# Side-chain replacements in a minibinder against the antidote protein HigA

Target, a bacterial HigA family addiction module antidote protein: MRKHTPIHPGETLNEDFLKPLKMSARALAAHIDVPANRITRIVKGETAITADTAVRLEQAFGVSAKVWLGLQAQYELIKTLAATKGRKKIKPLLAA

Starting minibinder, 63 residues: SKADLLQFIRVWPEIALKAYGGDAADFDYDELVEIVNTLDEDEALYQLTEEMRRFRRERRRRR

Structure prediction before any mutation:
């Protein structure tokens, strides 16, 4: 995890779905009935994929909402681990 | 779940074919299935994403 480069799910959406399909962010937004700026901000890496967007993307592309949310969670975790590399460690409260 | 990841990789070959044409034969679906089946779910998800990035980088360079 700490060695991984964070990959925003908006990059995956744009580079691996929209661009290959020659579909604009605006066209996708219209297709899934959301404001266009929601999709453009996700593609730019400025905002997260929310659960609502993930459910709509599942219907549009057949990729599970859990996969979209997993990409988002993984991005946040990798980014946080990189940002907290020098942070004082917290002692475990539980053995396991 | 791993089932969700397997569903995900079934979509990717279709998109790759549309983007890159007849070179879809270079797409190693069995490698992606092995990633899903042999790694923890979180690591598998990361490695699938990295493989997709590598694939599109290679295809862009050939154009």
């Amino acid at each position: 995890m700490r060695k991984h480069t964070p990959i925003h799910p908006g990059e995956t959406l744009n580079e691996d779905f929209l661009k290959p399909l020659k579909m604009s962010a605006r066209a996708l937004a219209a297709h899934i009935d959301v404001p266009a700026n929601r999709i453009t901000r996700i593609v730019k890496g400025e905002t997260a994929i929310t659960a609502d967007t993930a459910v709509r993307l599942e219907q549009a592309f057949g990729v599970s909402a859990k996969v979209w949310l997993g990409l988002q969670a993984q991005y946040e975790l990798i980014k946080t681990l990189a940002a907290t590399k020098g942070r004082k460690k917290i002692k475990p409260l539980l053995a396991a | 779940s791993k089932a969700d990841l397997l569903q995900f990789i079934r979509v990717w070959p279709e998109i790759a074919l549309k983007a890159y044409g007849g070179d879809a034969a270079d797409f190693d679906y069995d490698e992606l299935v092995e990633i899903v089946n042999t790694l923890d779910e979180d690591e598998a998800l990361y490695q699938l994403t990295e493989e997709m990035r590598r694939f599109r980088r290679e295809r862009r360079r050939r154009r």

The binder meets the target with two helices. Helix 1 covers a largely nonpolar patch formed by target Phe17, Pro20, Val63 and Val67. Helix 3 runs from target Gly70, Leu71 and Gln74, past the loop carrying His4 and Ile7, to an acidic stretch comprising Glu11, Glu15 and Asp16.

All structures and binding outcomes described here come from computation, not experiment. Each candidate is built from and compared with the baseline, the best design at that point.

## The nonpolar surfaces under helices 1 and 3

Per the model, Leu45Lys probably impairs recognition of the target severely. Binder Leu45, in helix 3, rests against target Gly70 and Leu71, whereas the lysine variant cannot be placed reliably on the target. The likely cause is the cost of burying a charge against a nonpolar surface. Leucine stays.

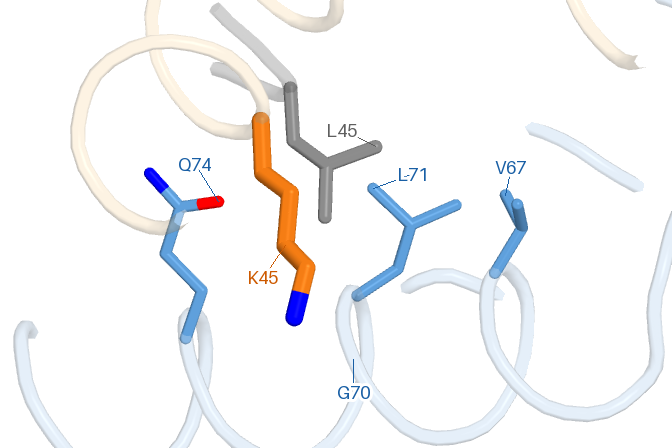
Binder Leu45Lys beside target Val67, Gly70, Leu71 and Gln74, with the old side chain in gray, the new one in orange and target residues in blue. Throughout, dashed lines are the polar contacts of just the one model drawn; the text follows the consensus of the predictions, so the two can differ.

Scoring of Trp12Leu places its predicted binding above the baseline. The helix 1 tryptophan only grazes target Asp16, while leucine packs against target Phe17. The smaller aliphatic side chain appears to fit this patch better, although binder Thr49 loses its packing with target Ile7. Trp12Leu is carried forward.

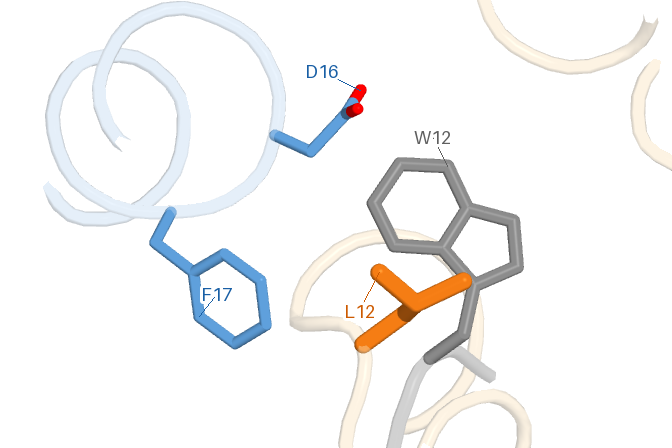
Binder Trp12Leu beside target Asp16 and Phe17.

As for Ile15Ala, the binder is predicted to end up binding worse. In this baseline, Ile15 of helix 1 has no persistent target contact. Alanine brushes target Pro20, and binder Val11 gains packing with target Phe17, so the contacts do not explain the decline. Isoleucine is retained.

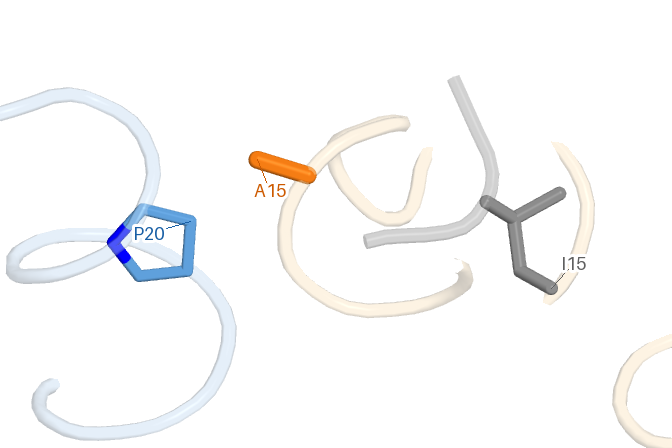
Binder Ile15Ala near target Pro20, with the old binder superposed on the new pose.

Ala3Glu is evaluated for its effect on binding, and the computed call is unfavorable. Neither side chain engages the target from this position near the start of helix 1, which leaves the result without an evident cause. The baseline is unchanged.

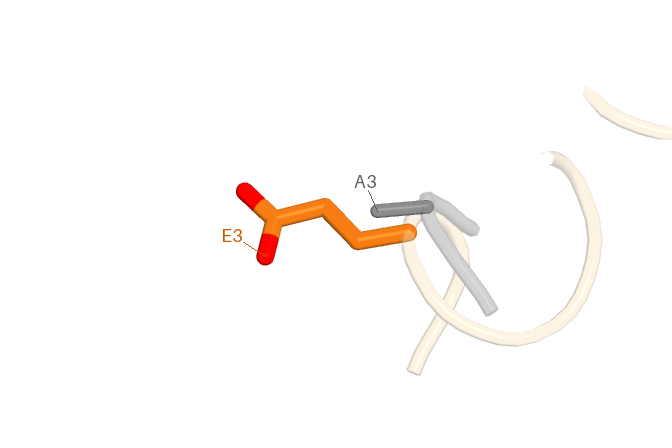
Binder Ala3Glu, with no target residue near enough to draw.

## The interface margins and helix 2

For the variant combining Asp4Phe, Leu17Phe and Thr49Ala, predicted affinity declines sharply. In the baseline, binder Asp4 lies against target Ser64, binder Leu17 has no stable partner on the target, and binder Thr49 lightly touches target Ile7, Thr12 and Leu71. The candidate has no dependable bound arrangement and is discarded. Added aromatic bulk on helix 1 or lost bulk on helix 3 could contribute, but the effects cannot be separated.

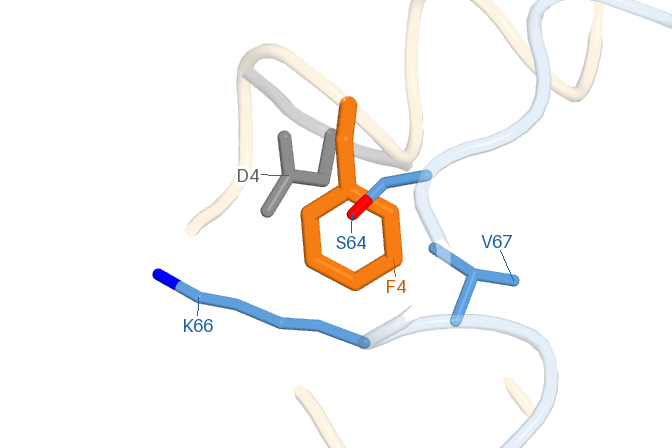
Binder Asp4Phe beside target Ser64, Lys66 and Val67, with the variant superposed on the earlier design's pose.

Per the model, Leu17Ala with Asp42Leu probably weakens recognition greatly. Binder Asp42, in helix 3, hydrogen bonds to target Gln74 through its backbone, while binder Leu17 makes no lasting contact. Leucine could in principle form the same backbone bond, but the candidate's placement is too uncertain to tell. Either replacement might disturb the binder's own structure, and neither is kept.

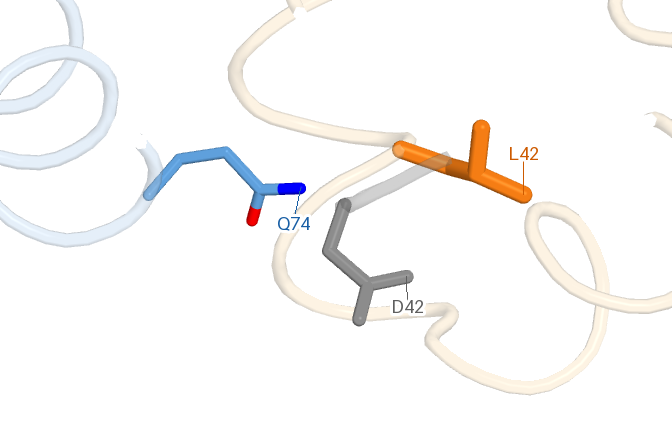
Binder Asp42Leu beside target Gln74.

Scoring of Asp26Gln with Phe27Ala puts modelled binding far above the baseline. Both positions lie in helix 2 and lack steady target contacts before and after replacement. Elsewhere, binder Glu14 gains packing against target Pro20. This suggests an indirect effect on how helix 1 sits, although that contact hardly accounts for so large a gain. The two replacements enter the baseline together.

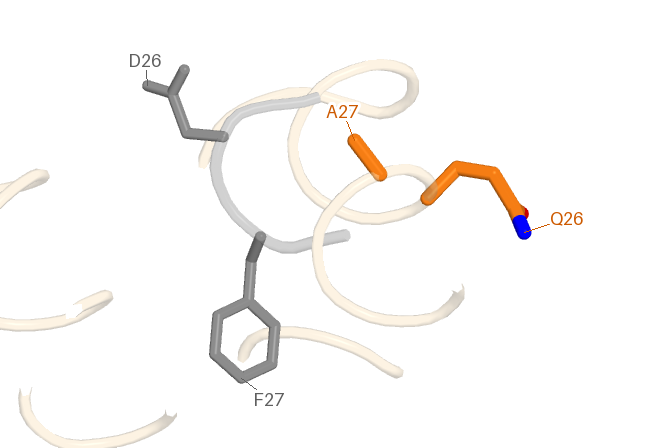
Binder Phe27Ala and Asp26Gln, with the old binder superposed on the new pose and no target residue within drawing range.

## The target's Phe17 patch and N-terminal loop

As for Phe8Tyr, Gln47Lys and Glu50Arg together, the binder is expected to bind much worse. Binder Tyr8 keeps the phenylalanine's contacts with target Thr12, Phe17, Val63 and Val67, but brings a hydroxyl into mostly nonpolar surroundings. In helix 3, Lys47 loses a glancing contact with target His4, and Arg50 leaves target Ile7 to meet His4 and hydrogen bond to the Thr5 backbone.

Hydrogen bonds also disappear from binder Gln7 to target Gly62, binder Glu43 to target His4, and binder Tyr46 to target Thr5. Both hydroxyl burial and rearranged loop contacts are plausible costs. The candidate is dropped.

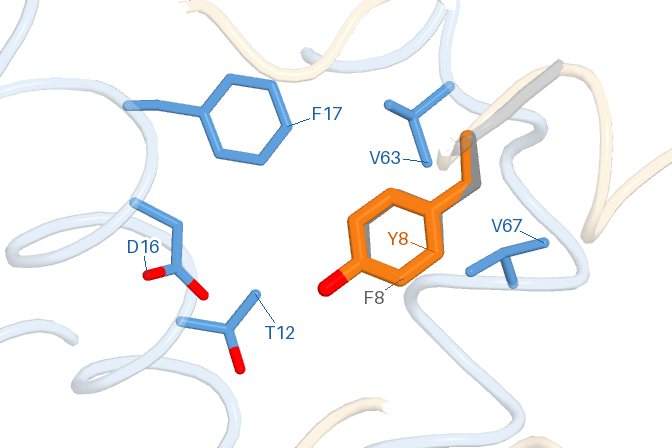
Binder Phe8Tyr among target Thr12, Asp16, Phe17, Val63 and Val67.

Pro13Tyr receives a favorable call for predicted binding. Binder Pro13 lies against target Phe17 and Leu21, yet the tyrosine has no consistent target contact. Instead, binder Val11 now meets target Val63 and binder Ile15 meets target Phe17 and Pro20, while binder Glu14 leaves Pro20. Removing a helix-distorting proline may let helix 1 present its nonpolar face more squarely. Pro13Tyr is adopted.

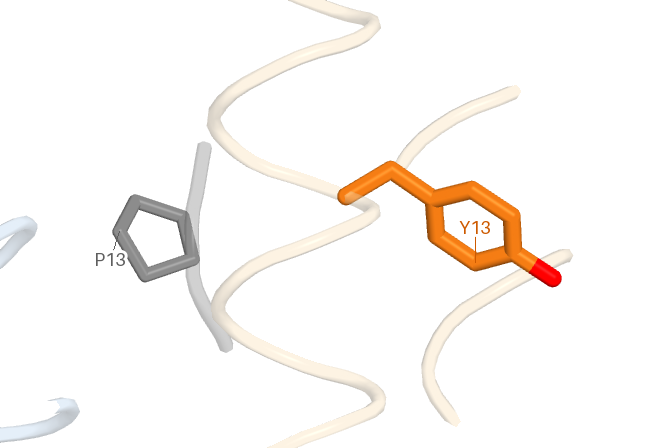
Binder Pro13Tyr, with the old binder superposed on the new pose and no target residue close enough to show.

For Ile15Ala on this new baseline, predicted affinity declines. Binder Ile15 now covers target Phe17, Pro20 and Leu21, whereas alanine only skims Asp16, Pro20 and Leu21. Binder Leu12 and Lys18 gain contacts with target Asp16 and Leu21, respectively, but binder Gln7 loses its bond to target Gly62. A methyl group seems too small for this patch, and isoleucine stays.

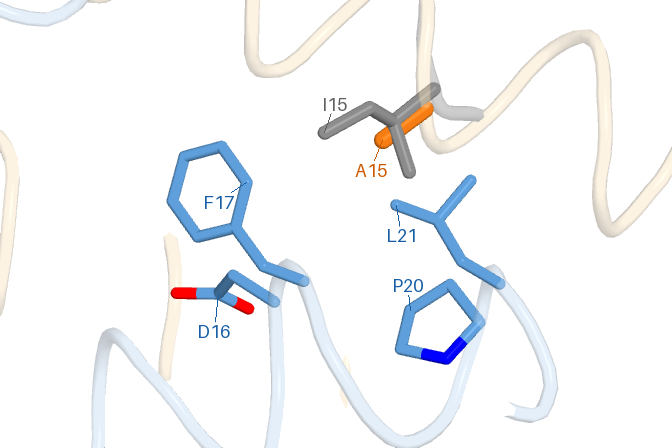
Binder Ile15Ala beside target Asp16, Phe17, Pro20 and Leu21.

## The target's acidic stretch and Gly62 loop

Per the model, Ala19Ser with Arg53His probably impairs recognition by a wide margin. Binder Ser19 keeps the contact with target Pro20 and adds a hydrogen bond to its backbone. In helix 3, Arg53 lies along target Ile7 and forms a salt bridge with Glu11, which the shorter, mostly neutral histidine scarcely reaches. Binder Asp42, Glu43 and Tyr46 also lose hydrogen bonds to the target. Loss of the arginine is the likelier cause, though it is not isolated. Neither replacement is kept.

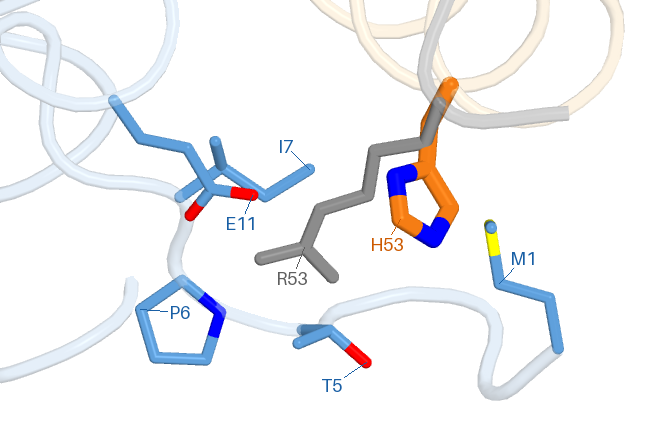
Binder Arg53His with target Met1, Thr5, Pro6, Ile7 and Glu11.

Scoring of Glu43Ala with Arg56His places predicted binding far below the baseline. Alanine removes the hydrogen bond to target His4. Binder His56 still touches target Glu15 and hydrogen bonds to Asp16, but lacks the arginine's salt bridges to Glu11 and Asp16. Binder Tyr46 also releases target His4 and Thr5, and binder Asp42 releases target Gln74. New contacts from binder Leu12 and Arg53 apparently do not compensate, and the pair is rejected.

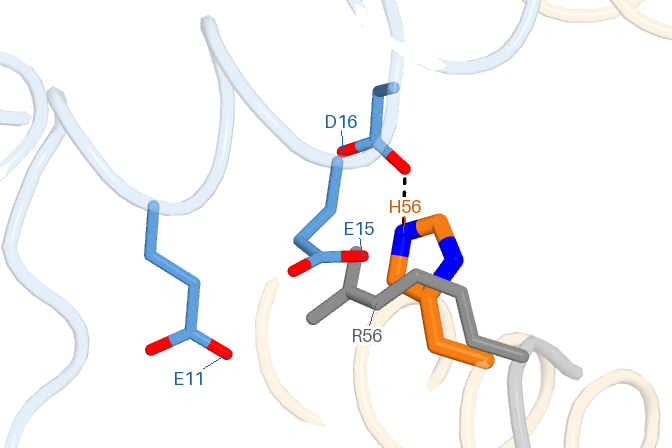
Binder Arg56His facing target Glu11, Glu15 and Asp16.

As for Gln7Asn, the binder is modelled as binding about as well as before. Both amides hydrogen bond from helix 1 to the backbone of target Gly62, so the shorter side chain appears sufficient. The baseline keeps glutamine.

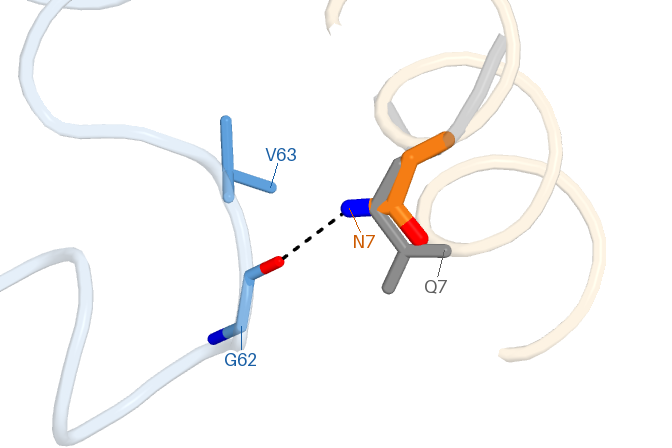
Binder Gln7Asn beside target Gly62 and Val63.

Evaluation of Val11Ile returns an unfavorable binding prediction. Binder Val11 sits against target Phe17 and Val63, while isoleucine exchanges Phe17 for Gly62. Binder Leu12, Arg53 and Arg56 gain contacts, but binder Glu43 and Tyr46 lose their hold on the target's His4–Thr5 segment. The extra carbon may shift the binder enough to affect helix 3. Valine remains.

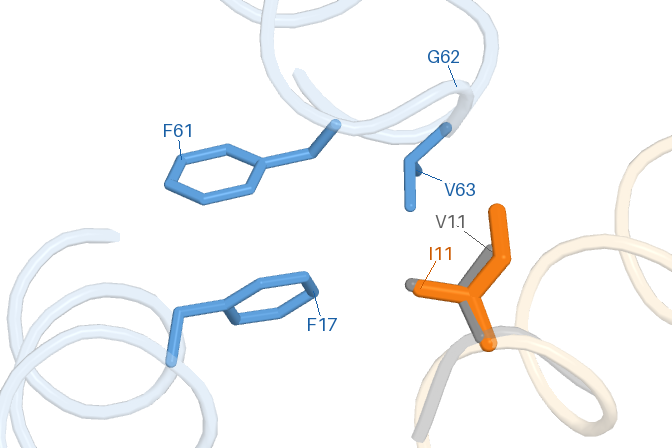
Binder Val11Ile among target Phe17, Phe61, Gly62 and Val63.

## The length of helix 3 and the ends of helix 1

For the variant combining Glu31Lys, Leu48Ile and Glu50Leu, predicted affinity improves. Binder positions 31, in helix 2, and 48, in helix 3, make no sustained target contact in either form. Position 50 packs against target Ile7 both before and after. Leucine is chemically a better partner than glutamate for that nonpolar side chain, but no replacement can be credited alone. All three are carried forward.

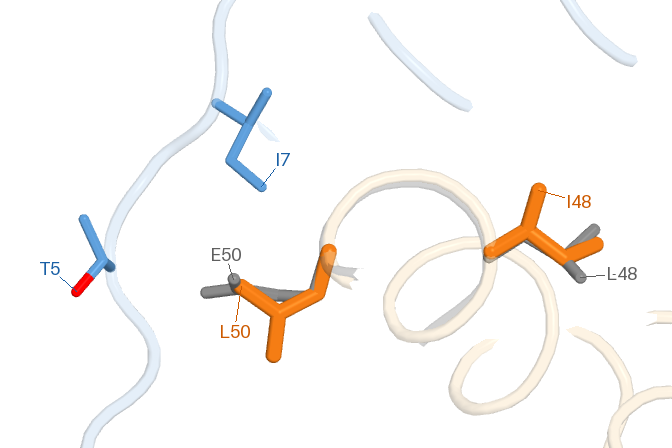
Binder Glu50Leu and Leu48Ile with target Thr5 and Ile7.

Per the model, the combination of Gln7Asn, Leu45Ile and Met52Asp probably impairs recognition. Binder Asn7 preserves the bond to target Gly62, and binder Ile45 retains target Gly70 and Leu71 while adding Gln74. Where binder Met52 rests on target Asp16, aspartate brings two negative charges together. Binder Arg56 gains packing with that target residue, while binder Arg53 loses packing with target Glu11. Repulsion is a reasonable explanation, since Gln7Asn alone appears neutral, but Leu45Ile may contribute. The baseline stands.

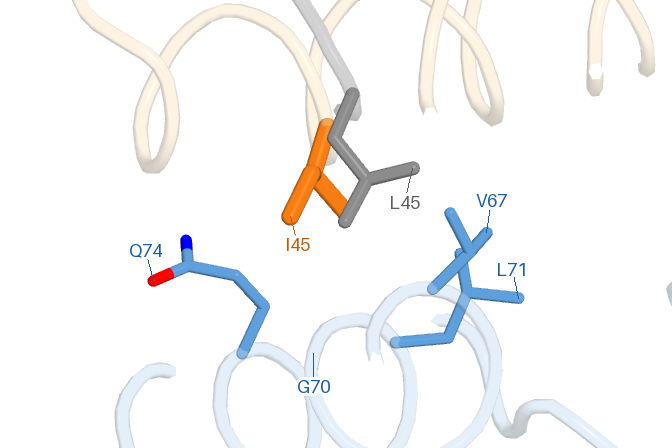
Binder Leu45Ile beside target Val67, Gly70, Leu71 and Gln74.

Scoring of Arg56Phe puts computed binding below the baseline. Phenylalanine lies against target Asp16 and Pro20 but cannot form the arginine's salt bridges to Glu11 and Asp16, and binder Met52 loses its Asp16 contact. Binder Arg57 and Arg60 form new bridges to target Glu11 and Glu15, respectively, apparently without replacing a charge at position 56. Arginine is retained.

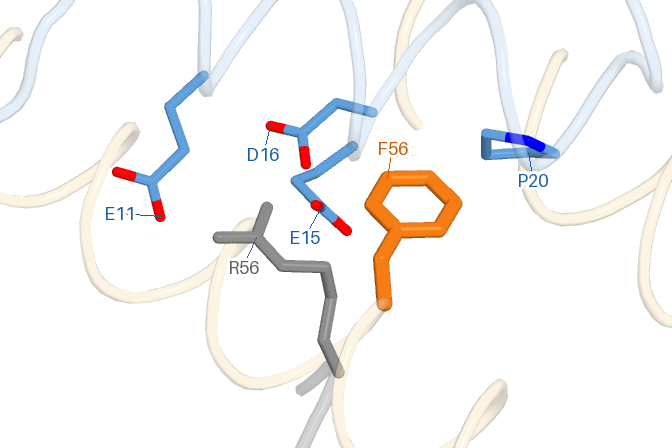
Binder Arg56Phe facing target Glu11, Glu15, Asp16 and Pro20.

As for Asp4Asn with Lys18His, predicted binding ends up about the same. Binder Asn4 rests against target Ser64 as aspartate does, and binder position 18 stays marginal, brushing target Pro20 as well as Leu21. These positions seem to depend little on charge, at least when changed together. The pair is not adopted.

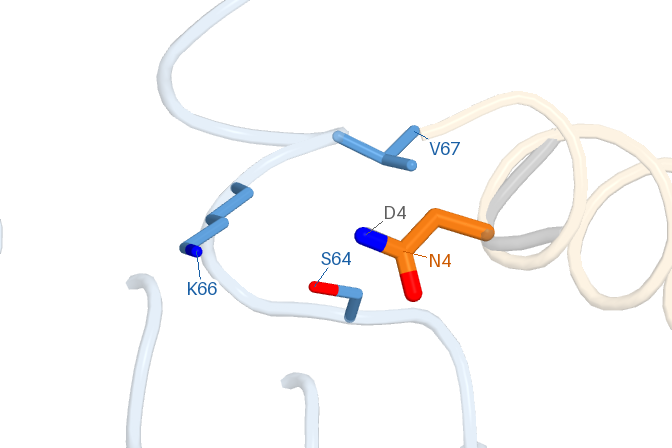
Binder Asp4Asn beside target Ser64, Lys66 and Val67.

## The whole interface

The best design carries Trp12Leu, Pro13Tyr, Asp26Gln, Phe27Ala, Glu31Lys, Leu48Ile and Glu50Leu. Its interface is modelled with confidence, and its predicted binding is far better than that of the starting design.

Final sequence: SKADLLQFIRVLYEIALKAYGGDAAQADYDKLVEIVNTLDEDEALYQITLEMRRFRRERRRRR

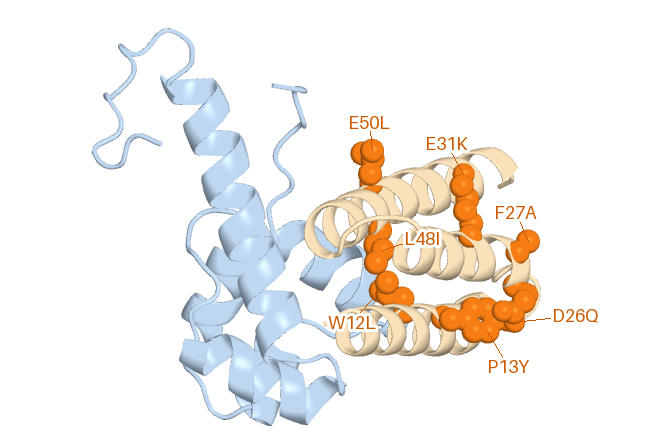
The final complex, with the target in pale blue, the binder in pale orange and side chains that differ from the start as orange spheres.

On binder helix 1, the predictions favor a closely sized nonpolar face of Phe8, Val11, Leu12 and Ile15 around target Phe17, with an amide at binder position 7 reaching the target Gly62 backbone. Size matters in both directions: valine is preferred to isoleucine at 11, leucine to tryptophan at 12, and isoleucine to alanine at 15. Residues without direct contacts also count, as tyrosine in place of Pro13 and the helix 2 pair Gln26 and Ala27 suggest.

On helix 3, the favored design places Leu45 over target Gly70 and Leu71, and gathers Tyr46, Thr49 and Leu50 around target Ile7. Binder Glu43 and Tyr46 hydrogen bond to the target's N-terminal loop, while the long, positive Arg53 and Arg56 reach its acidic stretch. The predictions argue against lysine at binder position 45 and against giving up Arg56. With less certainty, because the evidence comes from combined replacements, they also disfavor a hydroxyl on Phe8, arginine at 50, an acid at 52 and histidine at 53.